# Point mutations in a minibinder against a YceI family protein

The target was a YceI family protein from a Geodermatophilaceae bacterium.

Target sequence: MSPFSGSATTRLHAAPGTWTLTAPTTAGFSVGSLGVRKVAGTIPVITAQVDVAEDGSVHSVAAVLSIDRIDTGHTKRDKDLRRRGLLDLDTHPTLTFSSAQVTPGEAGWTVTGLLTAKGATRQITVQATTSEHDDGTVGVRLTGRLDRRDYGIKAPRFLISASVLFDIDARLRRT

Starting binder sequence: NVDLYSPEAKDFMKEMYKKYSKELIEDFKEDKRYELRRAGKDPDNVKFTPDDEEDIRFMYGKMPEAIVEEYKELNQ

The two are predicted to dock like this:
């Protein structure tokens, strides 16, 4: 029995064990630019692992993403993002996340943990919901926001908003 | 199509370039103050390094394209 007692539509039928990344997985983000315009992109997920305890509670969440392969759909912008003042990708090619607390709620989980980006480690909070799939995999949707200034990513706010929104659709398989 | 060479477009470009140039510098100063606070240093003592100056020049180079795109969006 899963420790999260929600409706079947809002939670995973979680078996205890280790759940690891599989396809399809997409990690998206967006930033504001020039008023109401949005610039969106994706970052490949390299690894992800969710450990579910015997009582069905989520013990830990960890992930590594290849920000070195950021894709905003615009080759010139992607090259510019590599710069030292922006993402500094030659030095910091990955993002890493490690959970500190995973708290079940009414509509999903609240996951608090440490995100390391551009050599800085900061606490973030993300909201997670799950879905079951016919092939035995579980989809996990993670949403949240961060302030790029916490990581030393510098740009004028009229070009790149300080707030970065993210929306990750991960797929996991029990191993 | 939007006319980028009209007197209205030229005035817009000039006005926004002046405005955003000031905001660009103030934003880089604020970011430096933020960094100083996090490092436990005096946030009032903002000094740009050569690396900061290069980053600022780069962002100045991006402003014309951004302003043109803003004008197009407002006048479609």

All structures and binding outcomes described here were computed predictions, and none was measured.

## Trial 1: E to N at position 69

With E to N at position 69, the predicted affinity stayed about where it was. Both side chains, on binder helix 2, only grazed target R37, so there was apparently little to lose. The starting design remained the parent sequence.

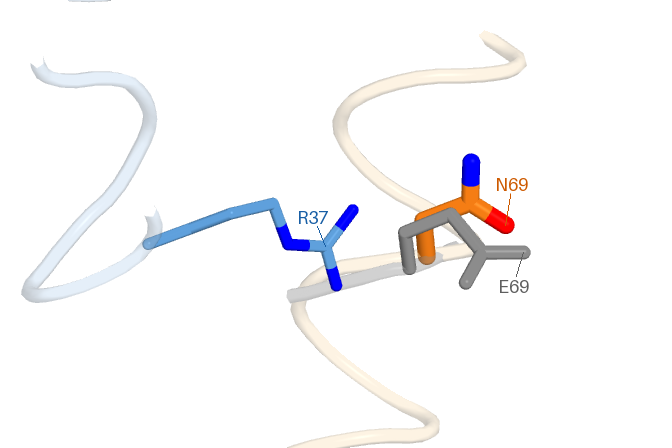
E to N at position 69, with the old side chain in gray, the new one in orange and target R37 in blue. Each close-up shows one of several predicted models, with close polar atoms joined by dashes; a bond that most other predictions lack is treated as absent in the text.

## Trial 2: F to E at position 58

For F to E at position 58, binding was expected to fall sharply, and the mutation was dropped. In the parent sequence, this helix 2 ring lay against target D80 and R83. The variant could not be placed reliably on the target, but glutamate plausibly removed that packing and brought a negative charge near D80.

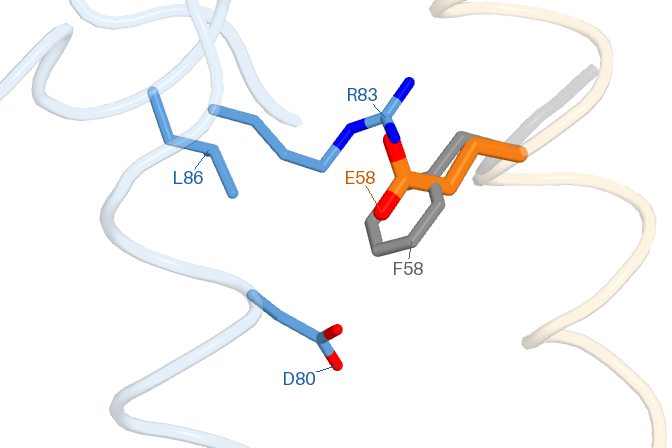
F to E at position 58, overlaid on the parent pose, with target D80, R83 and L86.

## Trial 3: Y to K at position 20

The variant with Y to K at position 20 showed a gain in predicted affinity and became the parent sequence. Both side chains, on helix 1, rested against target F158, so the local contact did not explain the gain. Elsewhere, binder D31 gained a salt bridge to target R148, and binder D51 lost a backbone hydrogen bond to target R84.

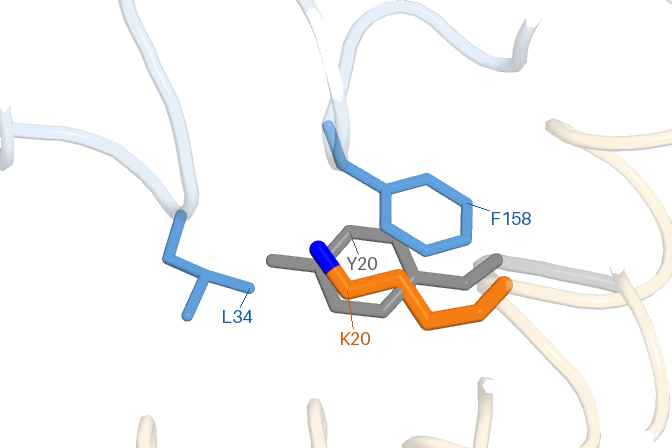
Y to K at position 20, with target L34 and F158.

## Trial 4: K to N at position 62

The mutation K to N at position 62 was predicted to destabilize binding and was not kept. This helix 2 lysine had formed a salt bridge with target D80, despite lying near the like charge of target K76. The shorter, neutral asparagine scarcely reached either, suggesting that the attraction had outweighed the repulsion.

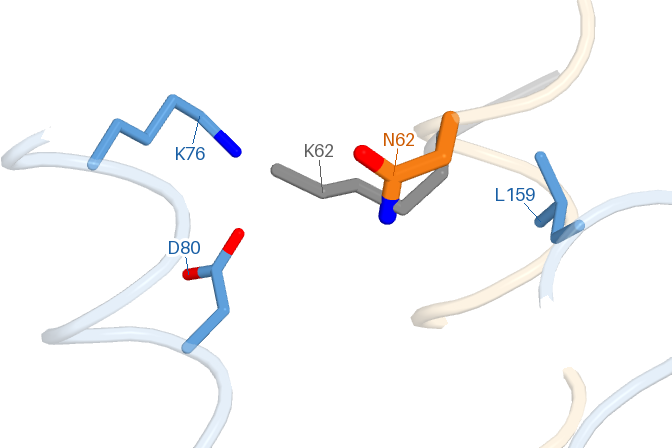
K to N at position 62, with target K76, D80 and L159.

## Trial 5: M to W at position 63

For M to W at position 63, modelled binding was much lower, so methionine was retained. On helix 2, methionine touched target F158, whereas tryptophan also reached target P156 and L159, and backbone hydrogen bonds appeared elsewhere. These added contacts did not account for the loss, although the bulky, rigid ring may have fitted this target loop poorly.

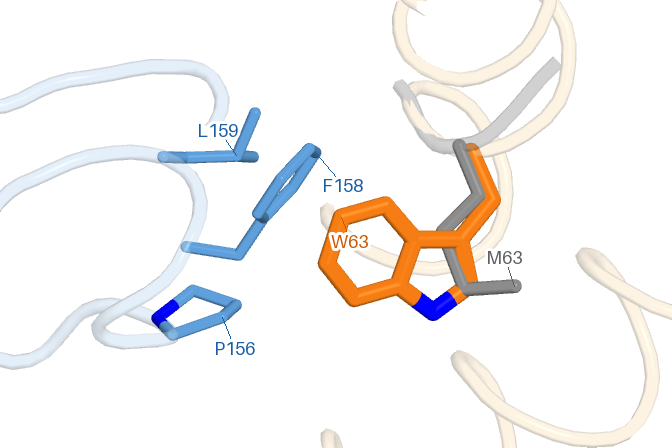
M to W at position 63, with target P156, F158 and L159.

## Trial 6: R to Q at position 38

R to Q at position 38 left predicted binding roughly flat against the parent sequence, which was kept. This helix 1 arginine formed a salt bridge with target D150 but also pressed against the like-charged target R122. Glutamine made only a hydrogen bond to D150, and binder D52 lost its salt bridge to target K154. Reduced repulsion may have offset the lost attraction.

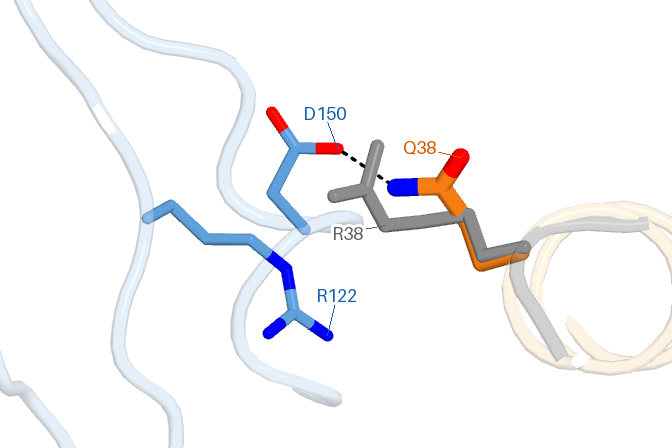
R to Q at position 38, with target R122 and D150.

## Trial 7: E to L at position 70

With E to L at position 70, the computed affinity rose, and the mutation joined K20 in the parent sequence. Glutamate at this helix 2 site had no persistent contact, whereas leucine packed against target F158, probably covering more of its hydrophobic ring. Binder E73 also met target V36, and binder D51 regained its backbone hydrogen bond to target R84.

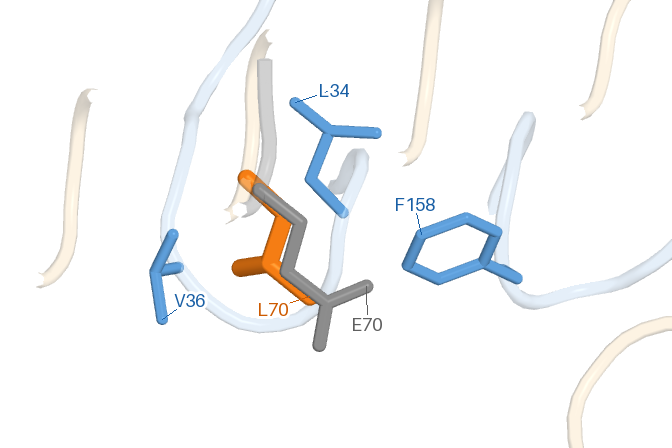
E to L at position 70, with target L34, V36 and F158.

## Trial 8: M to F at position 59

For M to F at position 59, binding was expected to hold, and the parent sequence stood. On helix 2, phenylalanine preserved methionine's contacts with target L86, A155 and P156 and added L159, while binder F28 lost touch with P156. This nonpolar patch appeared to accept either hydrophobic side chain.

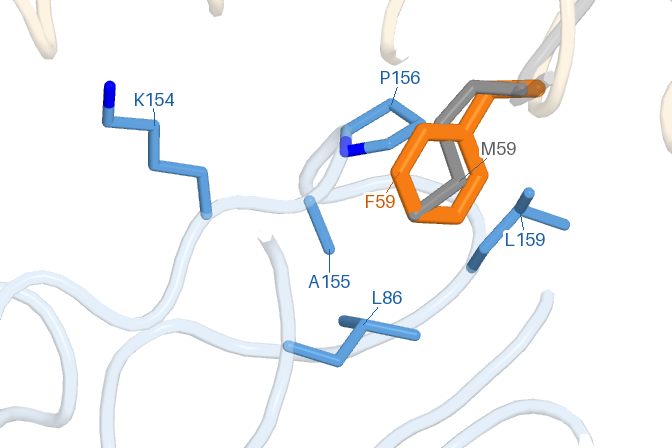
M to F at position 59, with target L86, A155, P156 and L159.

## Trial 9: D to E at position 51

The mutation D to E at position 51 was about neutral for predicted binding and was not carried forward. Glutamate at this helix 2 site kept the packing and backbone hydrogen bond with target R84 but lost the salt bridge, which therefore seemed to contribute little.

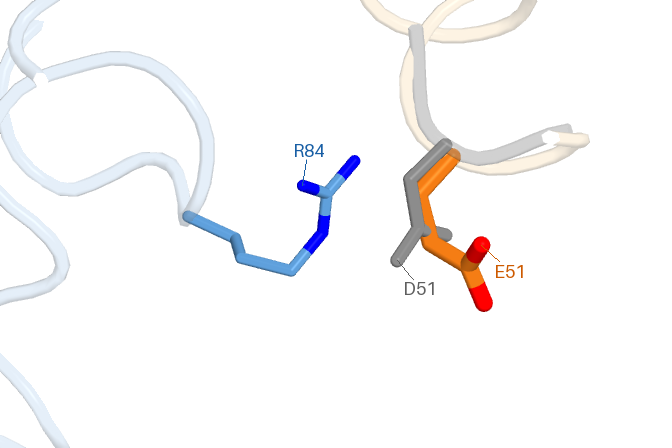
D to E at position 51, with target R84.

## Trial 10: L to P at position 70

For L to P at position 70, predicted binding was far lower, so leucine stayed. Leucine had lain against target F158, and no dependable arrangement of the complex emerged with proline. Lacking a backbone amide hydrogen, proline probably disrupted helix 2 as well as removing that contact.

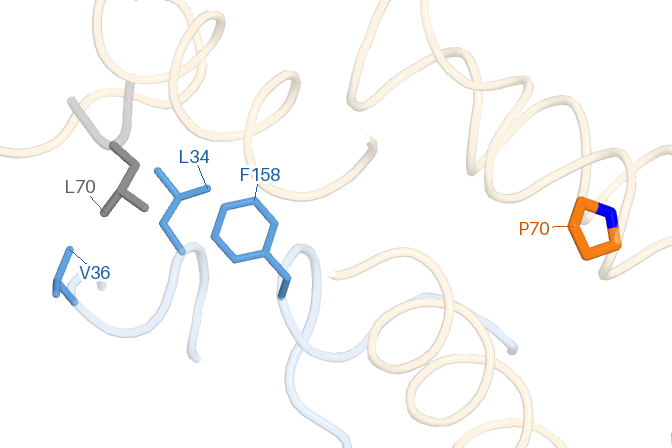
L to P at position 70, overlaid on the parent pose, with target L34, V36 and F158.

## Trial 11: D to Y at position 31

D to Y at position 31 sent modelled binding far below that of the parent sequence and was discarded. This helix 1 aspartate had formed salt bridges with target R148 and R157 and touched R149, whereas tyrosine only packed against target R149 and K154. Binder F28, E35 and M63 also lost their respective contacts with target P156, K154 and F158. A large, uncharged ring in this basic region may thus have unsettled the wider interface.

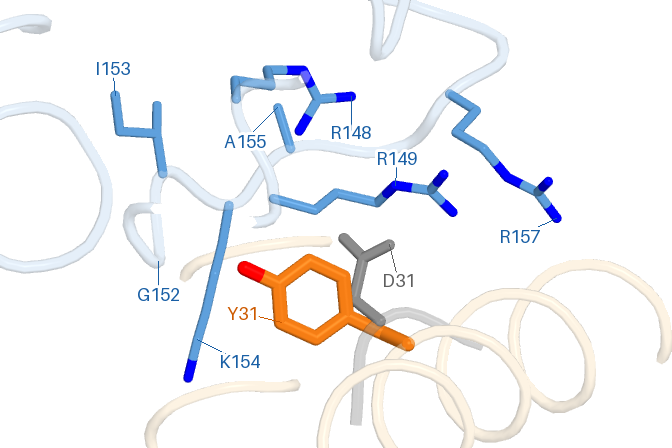
D to Y at position 31, with target R148, R149, K154 and R157.

## Trial 12: K to Y at position 20

With K to Y at position 20, the predicted affinity fell, and lysine was retained. This reversal agreed with trial 3, now with L70 present. Both residues again touched target F158, which lost its contact with binder M63 and gained one with binder A66. Tyrosine may have favored a poorer packing arrangement around that ring.

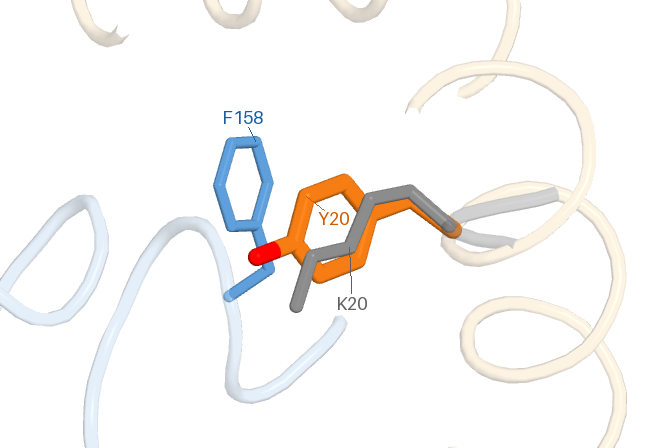
K to Y at position 20, with target F158.

## Trial 13: R to N at position 38

For R to N at position 38, binding was expected to change little, and arginine stayed. Asparagine made no lasting contact, giving up both the salt bridge to target D150 and the close approach to target R122. As in trial 6, the net contribution of arginine appeared small.

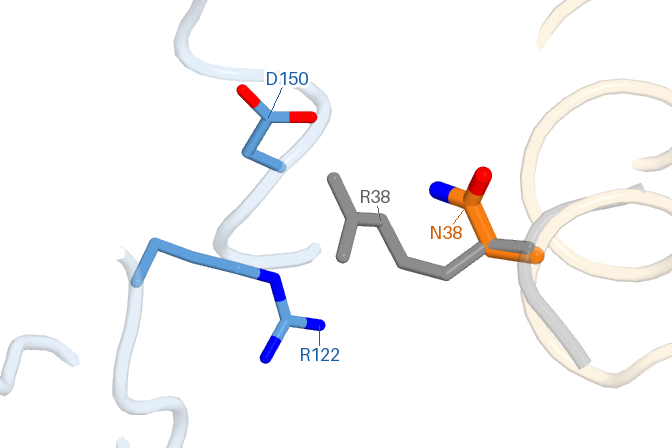
R to N at position 38, with target R122 and D150.

## Trial 14: D to S at position 55

The variant with D to S at position 55 showed essentially no change in predicted affinity and was set aside. This helix 2 aspartate had paired with target R84, whereas serine merely brushed target G85. R84 also lost its salt bridge with binder E54 and its backbone hydrogen bond with binder D51. New packing of binder E35 against target K154 and binder I67 against target F158 may have compensated.

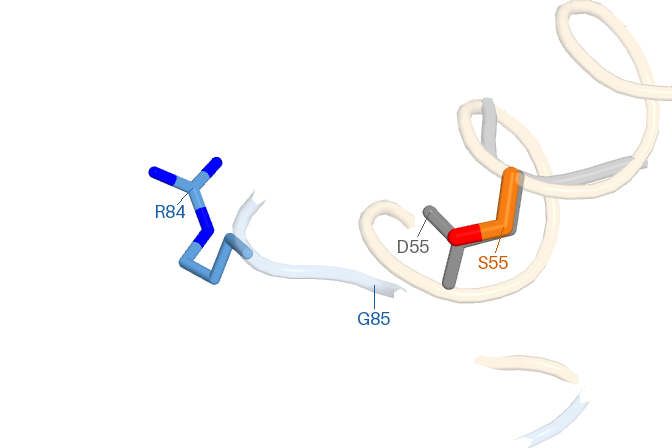
D to S at position 55, with target R84 and G85.

## Trial 15: D to N at position 51

The mutation D to N at position 51 was computed to be about neutral for binding, leaving the parent sequence unchanged. Asparagine still lay against target R84 without the salt bridge or backbone hydrogen bond, and binder E35 gained packing with target K154. Together with trial 9, this suggested that the salt bridge was dispensable.

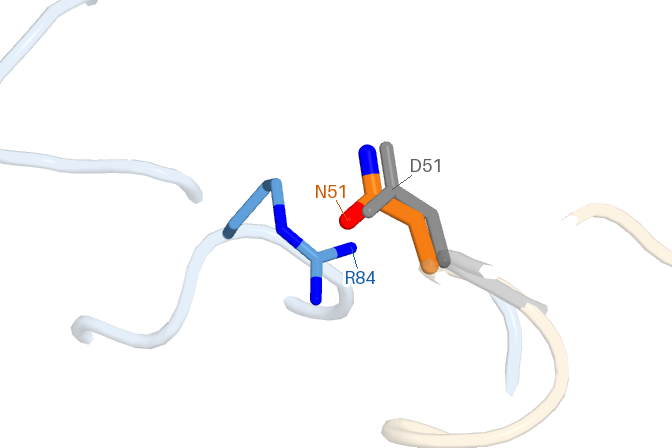
D to N at position 51, with target R84.

## Trial 16: Y to I at position 34

For Y to I at position 34, predicted binding was higher, and the variant became the parent sequence. This helix 1 tyrosine had contacted target R149 and D150, hydrogen bonding to the latter. Isoleucine touched only R149, but binder D31 gained a hydrogen bond to the backbone of target A155. The smaller side chain may have let the helix settle more favorably against that loop.

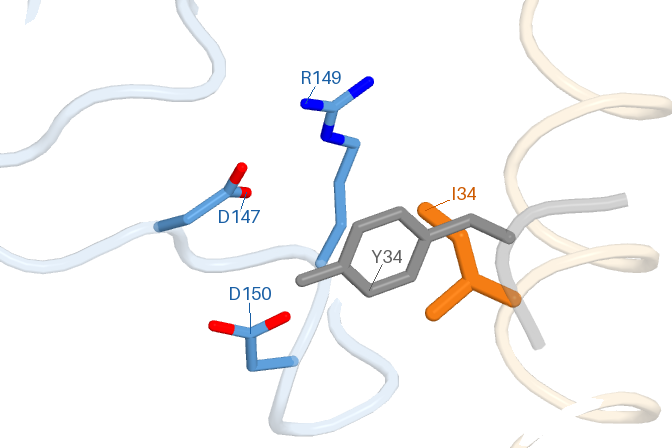
Y to I at position 34, with target D147, R149 and D150.

## Trial 17: K to R at position 20

K to R at position 20 left modelled binding about level with the parent sequence, so lysine was kept. Arginine rested against target F158 as lysine had. A long, flexible, basic side chain seemed to suit the site better than tyrosine, although the shared contact did not reveal why.

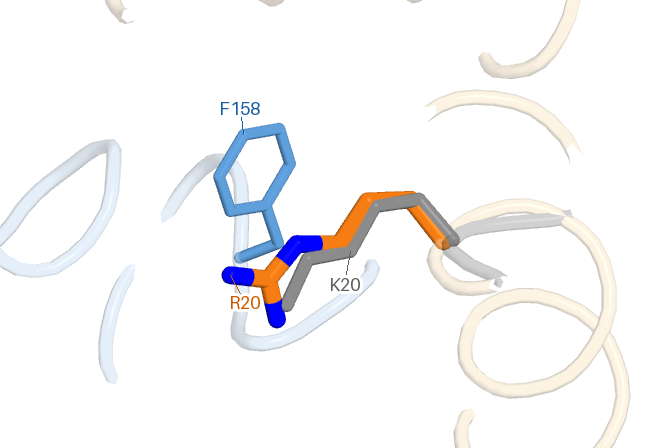
K to R at position 20, with target F158.

## Final design and target preferences

The best design carried Y to K at position 20, Y to I at position 34 and E to L at position 70. Its interface was modelled with confidence, and its predicted binding was far better than that of the starting design.

Final binder sequence: NVDLYSPEAKDFMKEMYKKKSKELIEDFKEDKRIELRRAGKDPDNVKFTPDDEEDIRFMYGKMPEAIVELYKELNQ

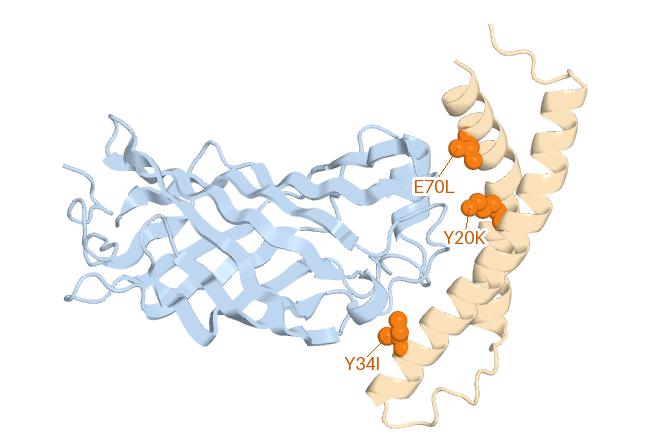
The final complex, with the target in pale blue, the binder in pale orange and side chains that differ from the start as orange spheres.

The predictions favored nonpolar packing around target P156 and F158, supplied by methionine or phenylalanine at binder position 59, methionine at 63 and leucine at 70, with lysine or arginine preferred to tyrosine at 20. Near target D80 and R83, they favored phenylalanine at 58 and a positively charged lysine at 62. Beside target R149, they favored a small aspartate at 31 and isoleucine at 34. Binder D31 no longer formed salt bridges in the final design, so its size and hydrogen bonding may have mattered as much as its charge. Binder L24, D27 and F28 also contacted target P156, and D27 paired with target R157, but these positions were not varied.

Binder positions 38, 51, 55 and 69 tolerated the polar replacements tried, even where salt bridges were lost. The predictions most strongly disfavored glutamate at 58, tyrosine at 31, tryptophan at 63 and proline within the helix at 70.